Researcher: The target is a GIY-YIG domain-containing protein from Janibacter: MLRVQEFWVYAIEFDADWIAAKGRGTVYVGYTARTPEQRLETHRAGGRTAAAIFKVGRRRRATNLQLRMDLAVSEPNHAGPWVIEKEAMKHERKLANRLKARGYFVEVGLGKPFGATAPKPKRQRADPASSEAPKRTPRSRGTEKGMQAES

The starting nanobody, numbered sequentially like the target, is: QVQLVESGGGLVQAGGSLRLSCAASGRGSSSLPMGWFRQAPGKEREIVGAISSNGRDTYYADSVRGRVTISRDYAQNTVYLQMNSLKPEDTAVYYCAAGWIFNPGYVTRPRYYNYWGQGTQVTVSS

Modelled complex:
Amino acid sequence: MLRVQEFWVYAIEFDADWIAAKGRGTVYVGYTARTPEQRLETHRAGGRTAAAIFKVGRRRRATNLQLRMDLAVSEPNHAGPWVIEKEAMKHERKLANRLKARGYFVEVGLGKPFGATAPKPKRQRADPASSEAPKRTPRSRGTEKGMQAES
Amino acid sequence: QVQLVESGGGLVQAGGSLRLSCAASGRGSSSLPMGWFRQAPGKEREIVGAISSNGRDTYYADSVRGRVTISRDYAQNTVYLQMNSLKPEDTAVYYCAAGWIFNPGYVTRPRYYNYWGQGTQVTVSS
Repeated sequence: MLRVQEFWVYAIEFDADWIAAKGRGTVYVGYTARTPEQRLETHRAGGRTAAAIFKVGRRRRATNLQLRMDLAVSEPNHAGPWVIEKEAMKHERKLANRLKARGYFVEVGLGKPFGATAPKPKRQRADPASSEAPKRTPRSRGTEKGMQAES
Repeated sequence: QVQLVESGGGLVQAGGSLRLSCAASGRGSSSLPMGWFRQAPGKEREIVGAISSNGRDTYYADSVRGRVTISRDYAQNTVYLQMNSLKPEDTAVYYCAAGWIFNPGYVTRPRYYNYWGQGTQVTVSS
């Protein structure tokens, strides 16, 4: 029996000294075609595929990453699994919005960008985030070949 | 890291009762869906029952329905499995598990539980 590709929406709590208005805490929300634990380890490693705020060598690098799936699985459950990537992206946004409403400072991952040369769309910003801006119907960034769907 | 520790197993006569406990620890552990599984010698691990993250919804396997109750104590961060009218076929190692989903299509499947205890033995004598 072939297994269907599953996507998970996740939350990572982190420390960021440069964020003054943290509220209840600072949280990164993303989704992954792998497991949330594998994606967390990618972010902790801080390499090329990690989110910008987690990459090594950044002046403003977030630290002390902790997986917070409890935030994603609370009712309603946004964590998944989802079998359609666009559903995972929708639930990523819903989770981010819920956590913002509950008083968290939230960074949201972007899906794969479209077009490497396209301009970025402007976005409504969370307060002083240095990471990638979320896209709704993105056409401003290219899709990187060979990457798994995740943010 | 979420950790789970079961207790309360032992030897009991058929018709008797036991209450199993699963003490959870780690950040966020009190907000996860939880399940109880059991494994008898020579058999595969099977669901006994599960409880949603907020405690409002439960699931029970047909083989135990009407005889078991799952509950949560959020102050002690502990999940209980109350078992009544025990039968020799209930003899097994009982495992507590925590996962990220409470949904009929997934709740019975061990692969959707991310954290497991070491198990506690329940032996029901004739």

Modeller: Every structure and binding effect here is computed rather than measured.

Researcher: Binder W100 in CDR3 nestles among target W8, P36, E37, L67, M69 and V73. Binder R111 forms a salt bridge with target E6, and binder N114 grazes target E37. Does W100->N, R111->Y, N114->S improve binding?

Modeller: No, a large regression is predicted, with no reliable pose. Losing both a large aromatic and a charge pair probably removes too much support.

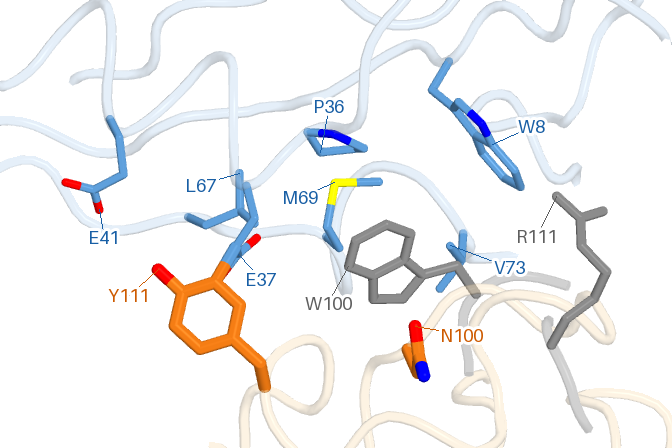
W100->N and R111->Y near target W8, P36 and E37, with old side chains gray, new ones orange and target residues blue. These views use one predicted model apiece and draw its polar contacts as dashes; the text goes by what most predictions agree on, which may be fewer bonds.

Researcher: Binder S31 in CDR1 brushes target D70 and V73, and binder N54 in CDR2 brushes target E75. With S31->Y and N54->S, would binding strengthen?

Modeller: Yes, it is predicted to, and this becomes the baseline. Both new residues remain peripheral, but binder R27 gains packing against target Q66, so the benefit may be indirect.

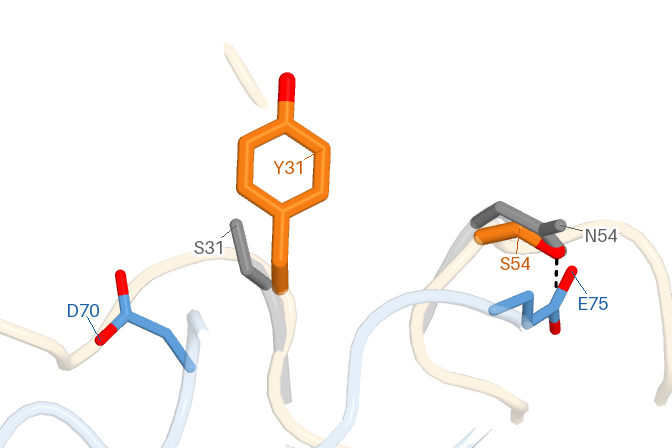
S31->Y and N54->S beside target D70 and E75.

Researcher: Binder L32 rests on target D70, binder I101 on target P81, and binder W100 in its largely hydrophobic patch. Would L32->I, W100->Y, I101->G bind better or worse?

Modeller: Far worse, by prediction, with no dependable pose. Glycine removes a packing side chain and may loosen CDR3, though the three effects can't be separated.

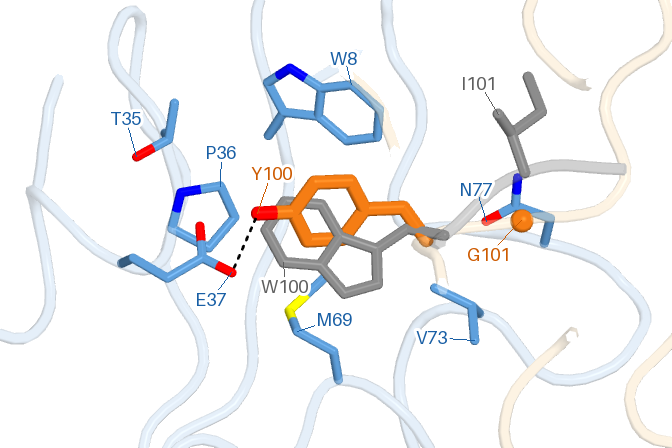
W100->Y and I101->G near target W8, P36 and V73.

Researcher: Binder R27 pairs with target E13 and lies against target Q66 and R68. Binder Y112 hydrogen-bonds to target E6 and packs against target W8. Would switching to R27->Q, Y112->W help?

Modeller: No, a large predicted setback, and the pose shifts. Glutamine reduces the salt bridge to a hydrogen bond, while tryptophan leaves target E6 and W8 for P81. Either loss could matter.

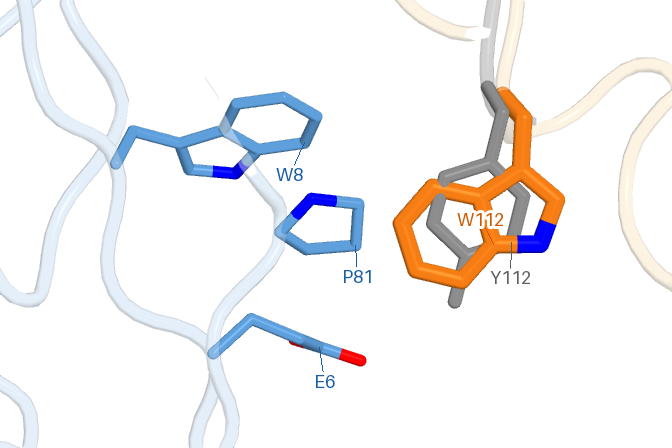
Y112->W with target E6, W8 and P81.

Researcher: Is R27->K, S52->T an improvement? It changes the binder's partner for target E13 and a serine skimming target E75.

Modeller: No, a large computed regression. Lysine keeps the salt bridge but loses target Q66, and threonine still only skims. Arginine's broad, flat end may matter beyond its charge.

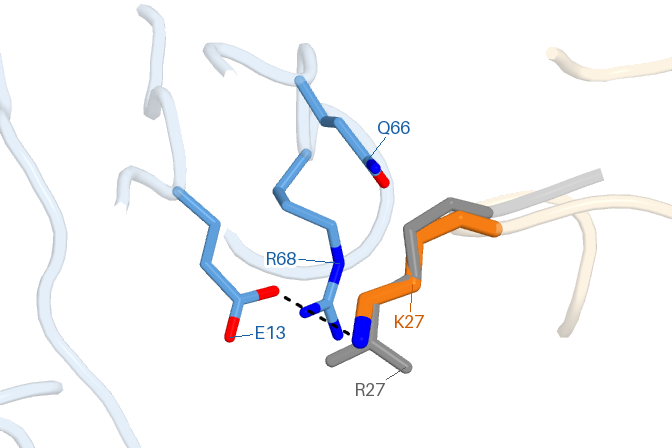
R27->K with target E13, Q66 and R68.

Researcher: Binder L32 touches target D70, and binder R56 forms a salt bridge with target E75. Would L32->F, R56->P strengthen binding?

Modeller: No, it is expected to weaken. Phenylalanine adds target M69 and V73, but proline loses the salt bridge and binder R27 leaves target Q66. Those losses may outweigh the extra packing.

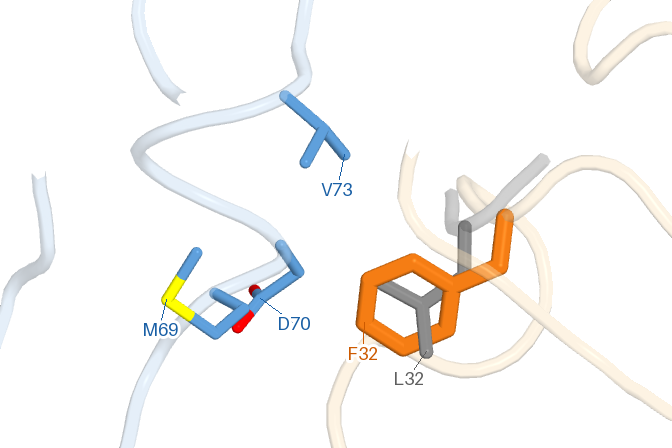
L32->F with target M69, D70 and V73.

Researcher: Binder G28 grazes target R68 and D70, while binder R56 and D57 face target E75 with opposite charges. Is G28->K, R56->K, D57->R better or worse?

Modeller: Far worse in the prediction. The lysine at 28 packs against target R68 and D70, bringing positive charges together, and the salt bridge to target E75 disappears. That plausibly outweighs removing the aspartate's repulsion.

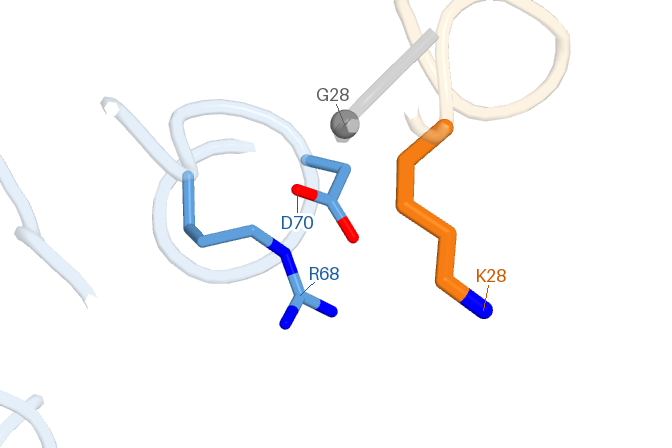
G28->K beside target R68 and D70.

Researcher: Binder W100 covers the patch around target W8, and binder Y106 leans on target P81. Would adopting W100->Y, Y106->F advance the design?

Modeller: Yes, a predicted improvement, and the new baseline. Tyrosine preserves the packing and the backbone hydrogen bond to target N77, adding a hydrogen bond to target E37. Phenylalanine keeps target P81, and binder L32 gains target M69. A ring with a hydroxyl seems suited to this acid-edged patch, though either substitution could contribute.

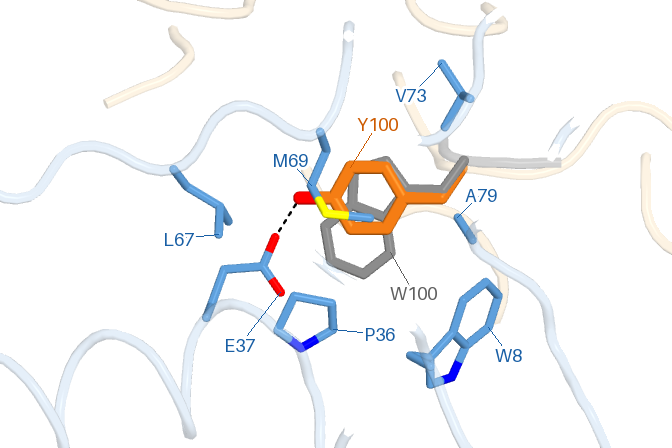
W100->Y among target W8, P36, E37, M69 and V73.

Researcher: Binder N103 has no lasting contact, and binder F106 sits on target P81. Does N103->R, F106->Y improve matters?

Modeller: No, a large predicted regression, without a reliable pose. Earlier baselines tolerate tyrosine at 106, so the contacts don't explain this.

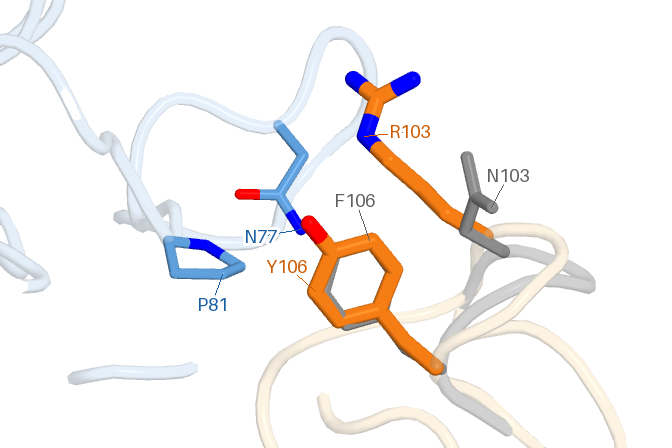
F106->Y and N103->R overlaid on the earlier pose, near target N77 and P81.

Researcher: Binder Y31 just reaches target V73, and binder S52 just reaches target E75. Would Y31->I, S52->P bind more strongly?

Modeller: No, weaker binding is predicted. Isoleucine picks up target D70, but proline makes no steady contact. Binder R27, L32 and P33 lose target Q66, D70 and V73 respectively, suggesting that CDR1 sits less snugly.

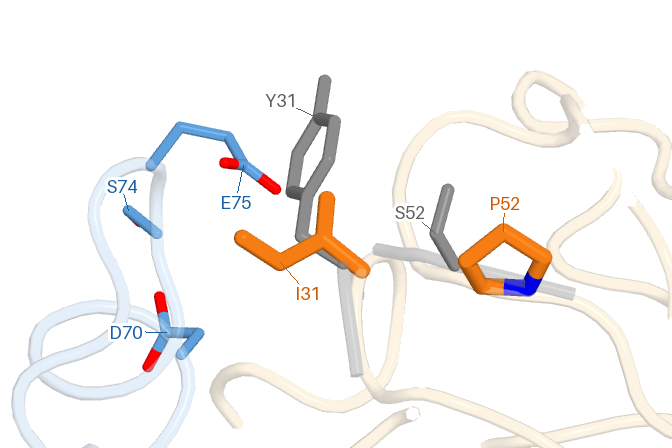
Y31->I and S52->P near target D70, S74 and E75.

Researcher: Binder S54 now hydrogen-bonds to target E75, while binder N103 touches nothing consistently. Is S54->N, N103->R better or worse than the baseline?

Modeller: Far worse, as modelled, with no trustworthy pose. Asparagine can also donate hydrogen bonds, so the cause is unclear.

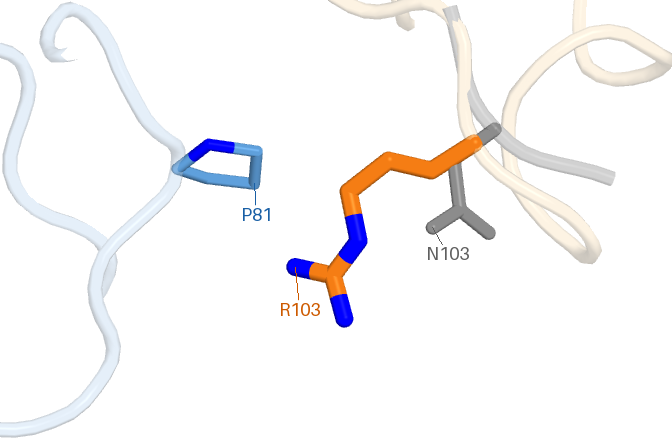
N103->R overlaid on the earlier pose, near target P81.

Researcher: Binder I101 packs against target P81, and binder R111 pairs with target E6, close to target R3. Would moving to I101->L, R111->S help?

Modeller: No, a large predicted setback, with no settled pose. Serine cannot keep the salt bridge, and leucine's different branching may fit poorly.

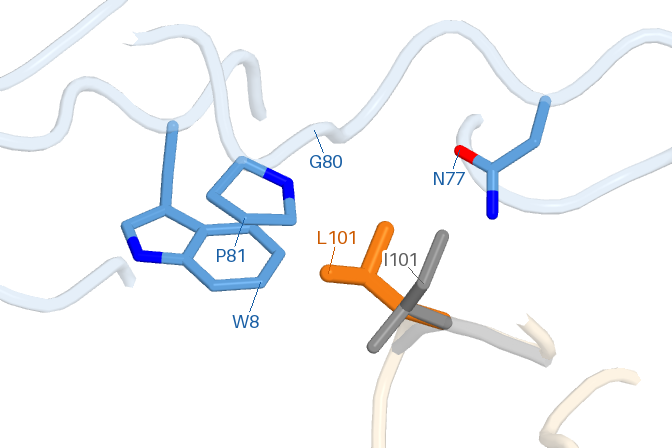
I101->L overlaid on the earlier pose, near target W8 and P81.

Researcher: Binder S30 brushes target D70, while binder S54 and Y100 hydrogen-bond to target E75 and E37 respectively. Is S30->D, S54->N, Y100->W an improvement?

Modeller: No, a large computed regression. Asparagine keeps its bond, but binder residues 100 and 115 both lose theirs to target E37, and aspartate sits near acidic target D70. Lost bonds and repulsion probably combine.

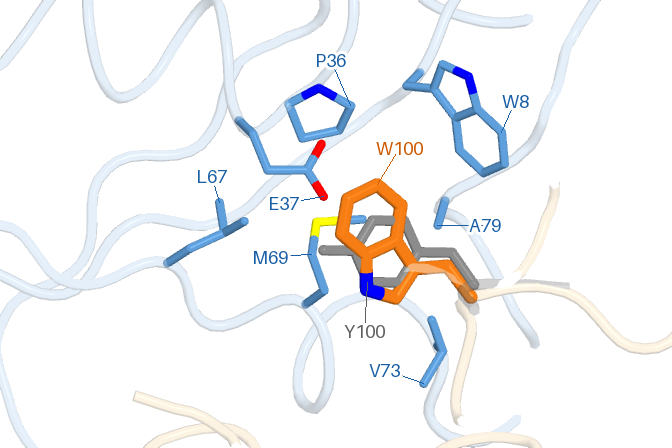
Y100->W among target W8, P36, E37, M69 and V73.

Researcher: Binder R27, S54 and Y115 engage target E13, E75 and E37 respectively. With R27->D, S54->N, Y115->T, would binding strengthen?

Modeller: No, it is predicted to weaken greatly. All three interactions vanish, as does binder N114's hydrogen bond to target E37. Aspartate still touches target Q66 but cannot pair with a glutamate, and threonine is probably too short.

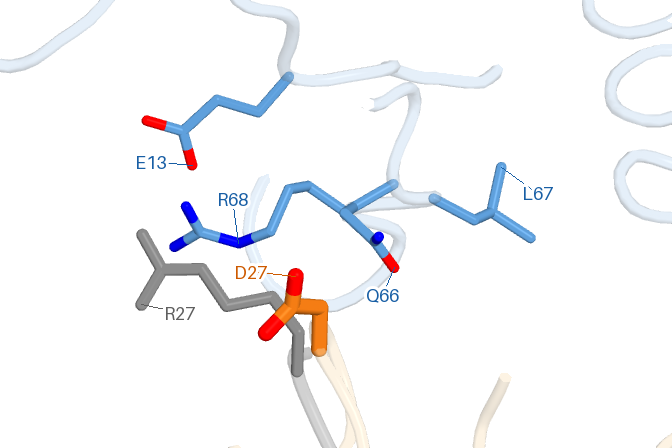
R27->D with target E13, Q66 and R68.

Researcher: Would I101->L, R111->F, again changing the binder's contacts with target P81 and E6, be better or worse?

Modeller: Far worse by prediction, with no credible pose. Bulk may be no substitute for charge at 111, but the leucine, shared with the serine variant, could also be responsible.

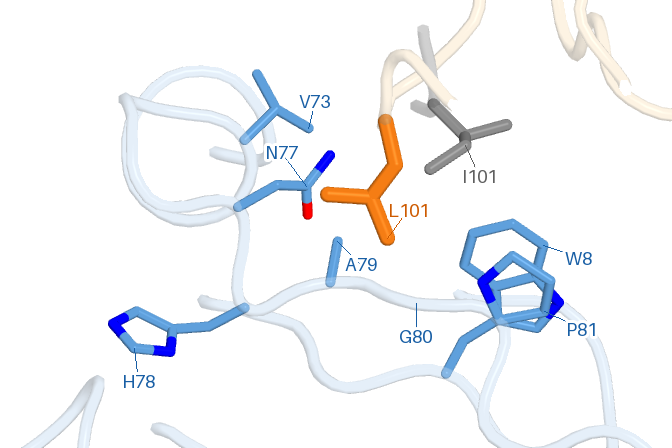
I101->L overlaid on the earlier pose, near target W8, N77 and P81.

Researcher: Binder G28 skims target L67, R68 and D70, binder L32 contacts target M69 and D70, and binder F106 contacts target P81. Would G28->M, L32->V, F106->G be a step forward?

Modeller: No, a large predicted setback, without a reliable pose. Two packing side chains shrink, and methionine may crowd a spot suited to glycine.

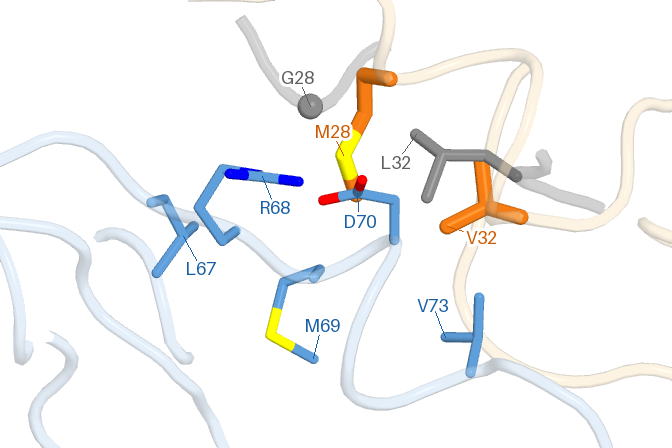
G28->M and L32->V overlaid on the earlier pose, near target R68, M69 and D70.

Researcher: Binder Y31 grazes target V73, binder S54 bonds to target E75, and binder N103 has no steady partner. Does Y31->S, S54->N, N103->R improve binding?

Modeller: Yes, a predicted improvement, and it becomes the baseline. Serine still grazes, asparagine keeps the bond, arginine finds no partner, and binder L32 loses target M69. The same substitutions at 54 and 103 fare far worse alongside binder Y31, so serine makes the difference in this setting, although the contacts don't show why.

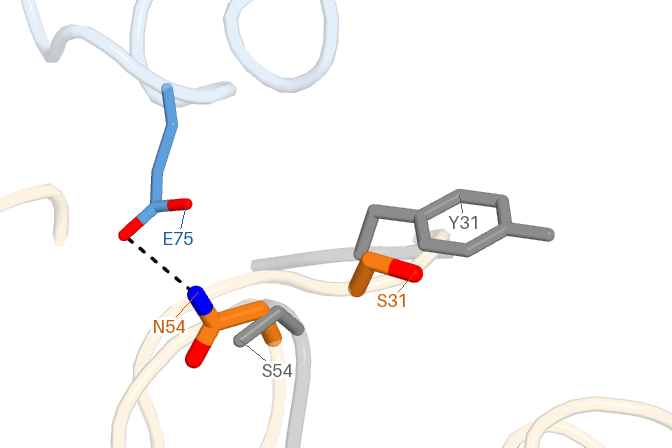
S54->N and Y31->S, with target E75.

Researcher: Which design is best overall?

Modeller: That one, with a confidently modelled interface and far better predicted binding than the start: QVQLVESGGGLVQAGGSLRLSCAASGRGSSSLPMGWFRQAPGKEREIVGAISSNGRDTYYADSVRGRVTISRDYAQNTVYLQMNSLKPEDTAVYYCAAGYIFRPGFVTRPRYYNYWGQGTQVTVSS

Its net substitutions are W100->Y, N103->R and Y106->F.

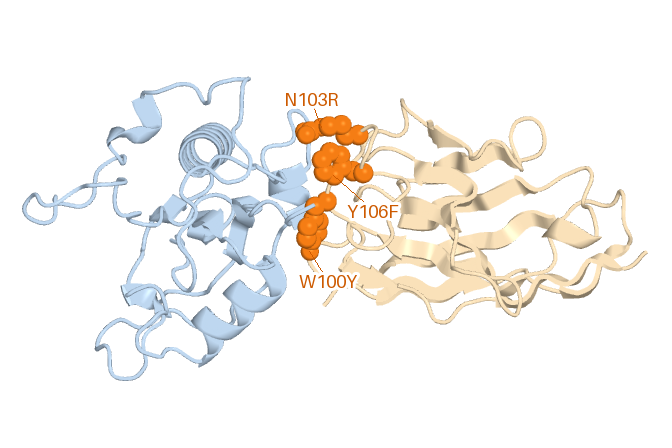
The final complex, with the target pale blue, the binder pale orange and side chains that differ from the start as orange spheres.

Researcher: What does this target want from a binder?

Modeller: The predictions favor hydrophobic packing ringed by partners for the target's glutamates. Binder position 100 suits an aromatic, preferably tyrosine, covering target W8, P36, M69 and V73 while bonding to target E37. Binder I101 and F106 pack against target P81, and binder L32 and P33 against target D70 and V73.

Around these, they favor binder arginines at 27 and 111 for target E13 and E6, binder Y112 for target E6 and W8, and hydrogen-bond donors at binder 114 and 115 for target E37 and at 54 for target E75.

They disfavor losing those salt bridges, shrinking the packing residues, prolines at binder 52 or 56, and like charges beside target R68 or D70. These lessons come from combined substitutions, and the same change can fare differently in different company.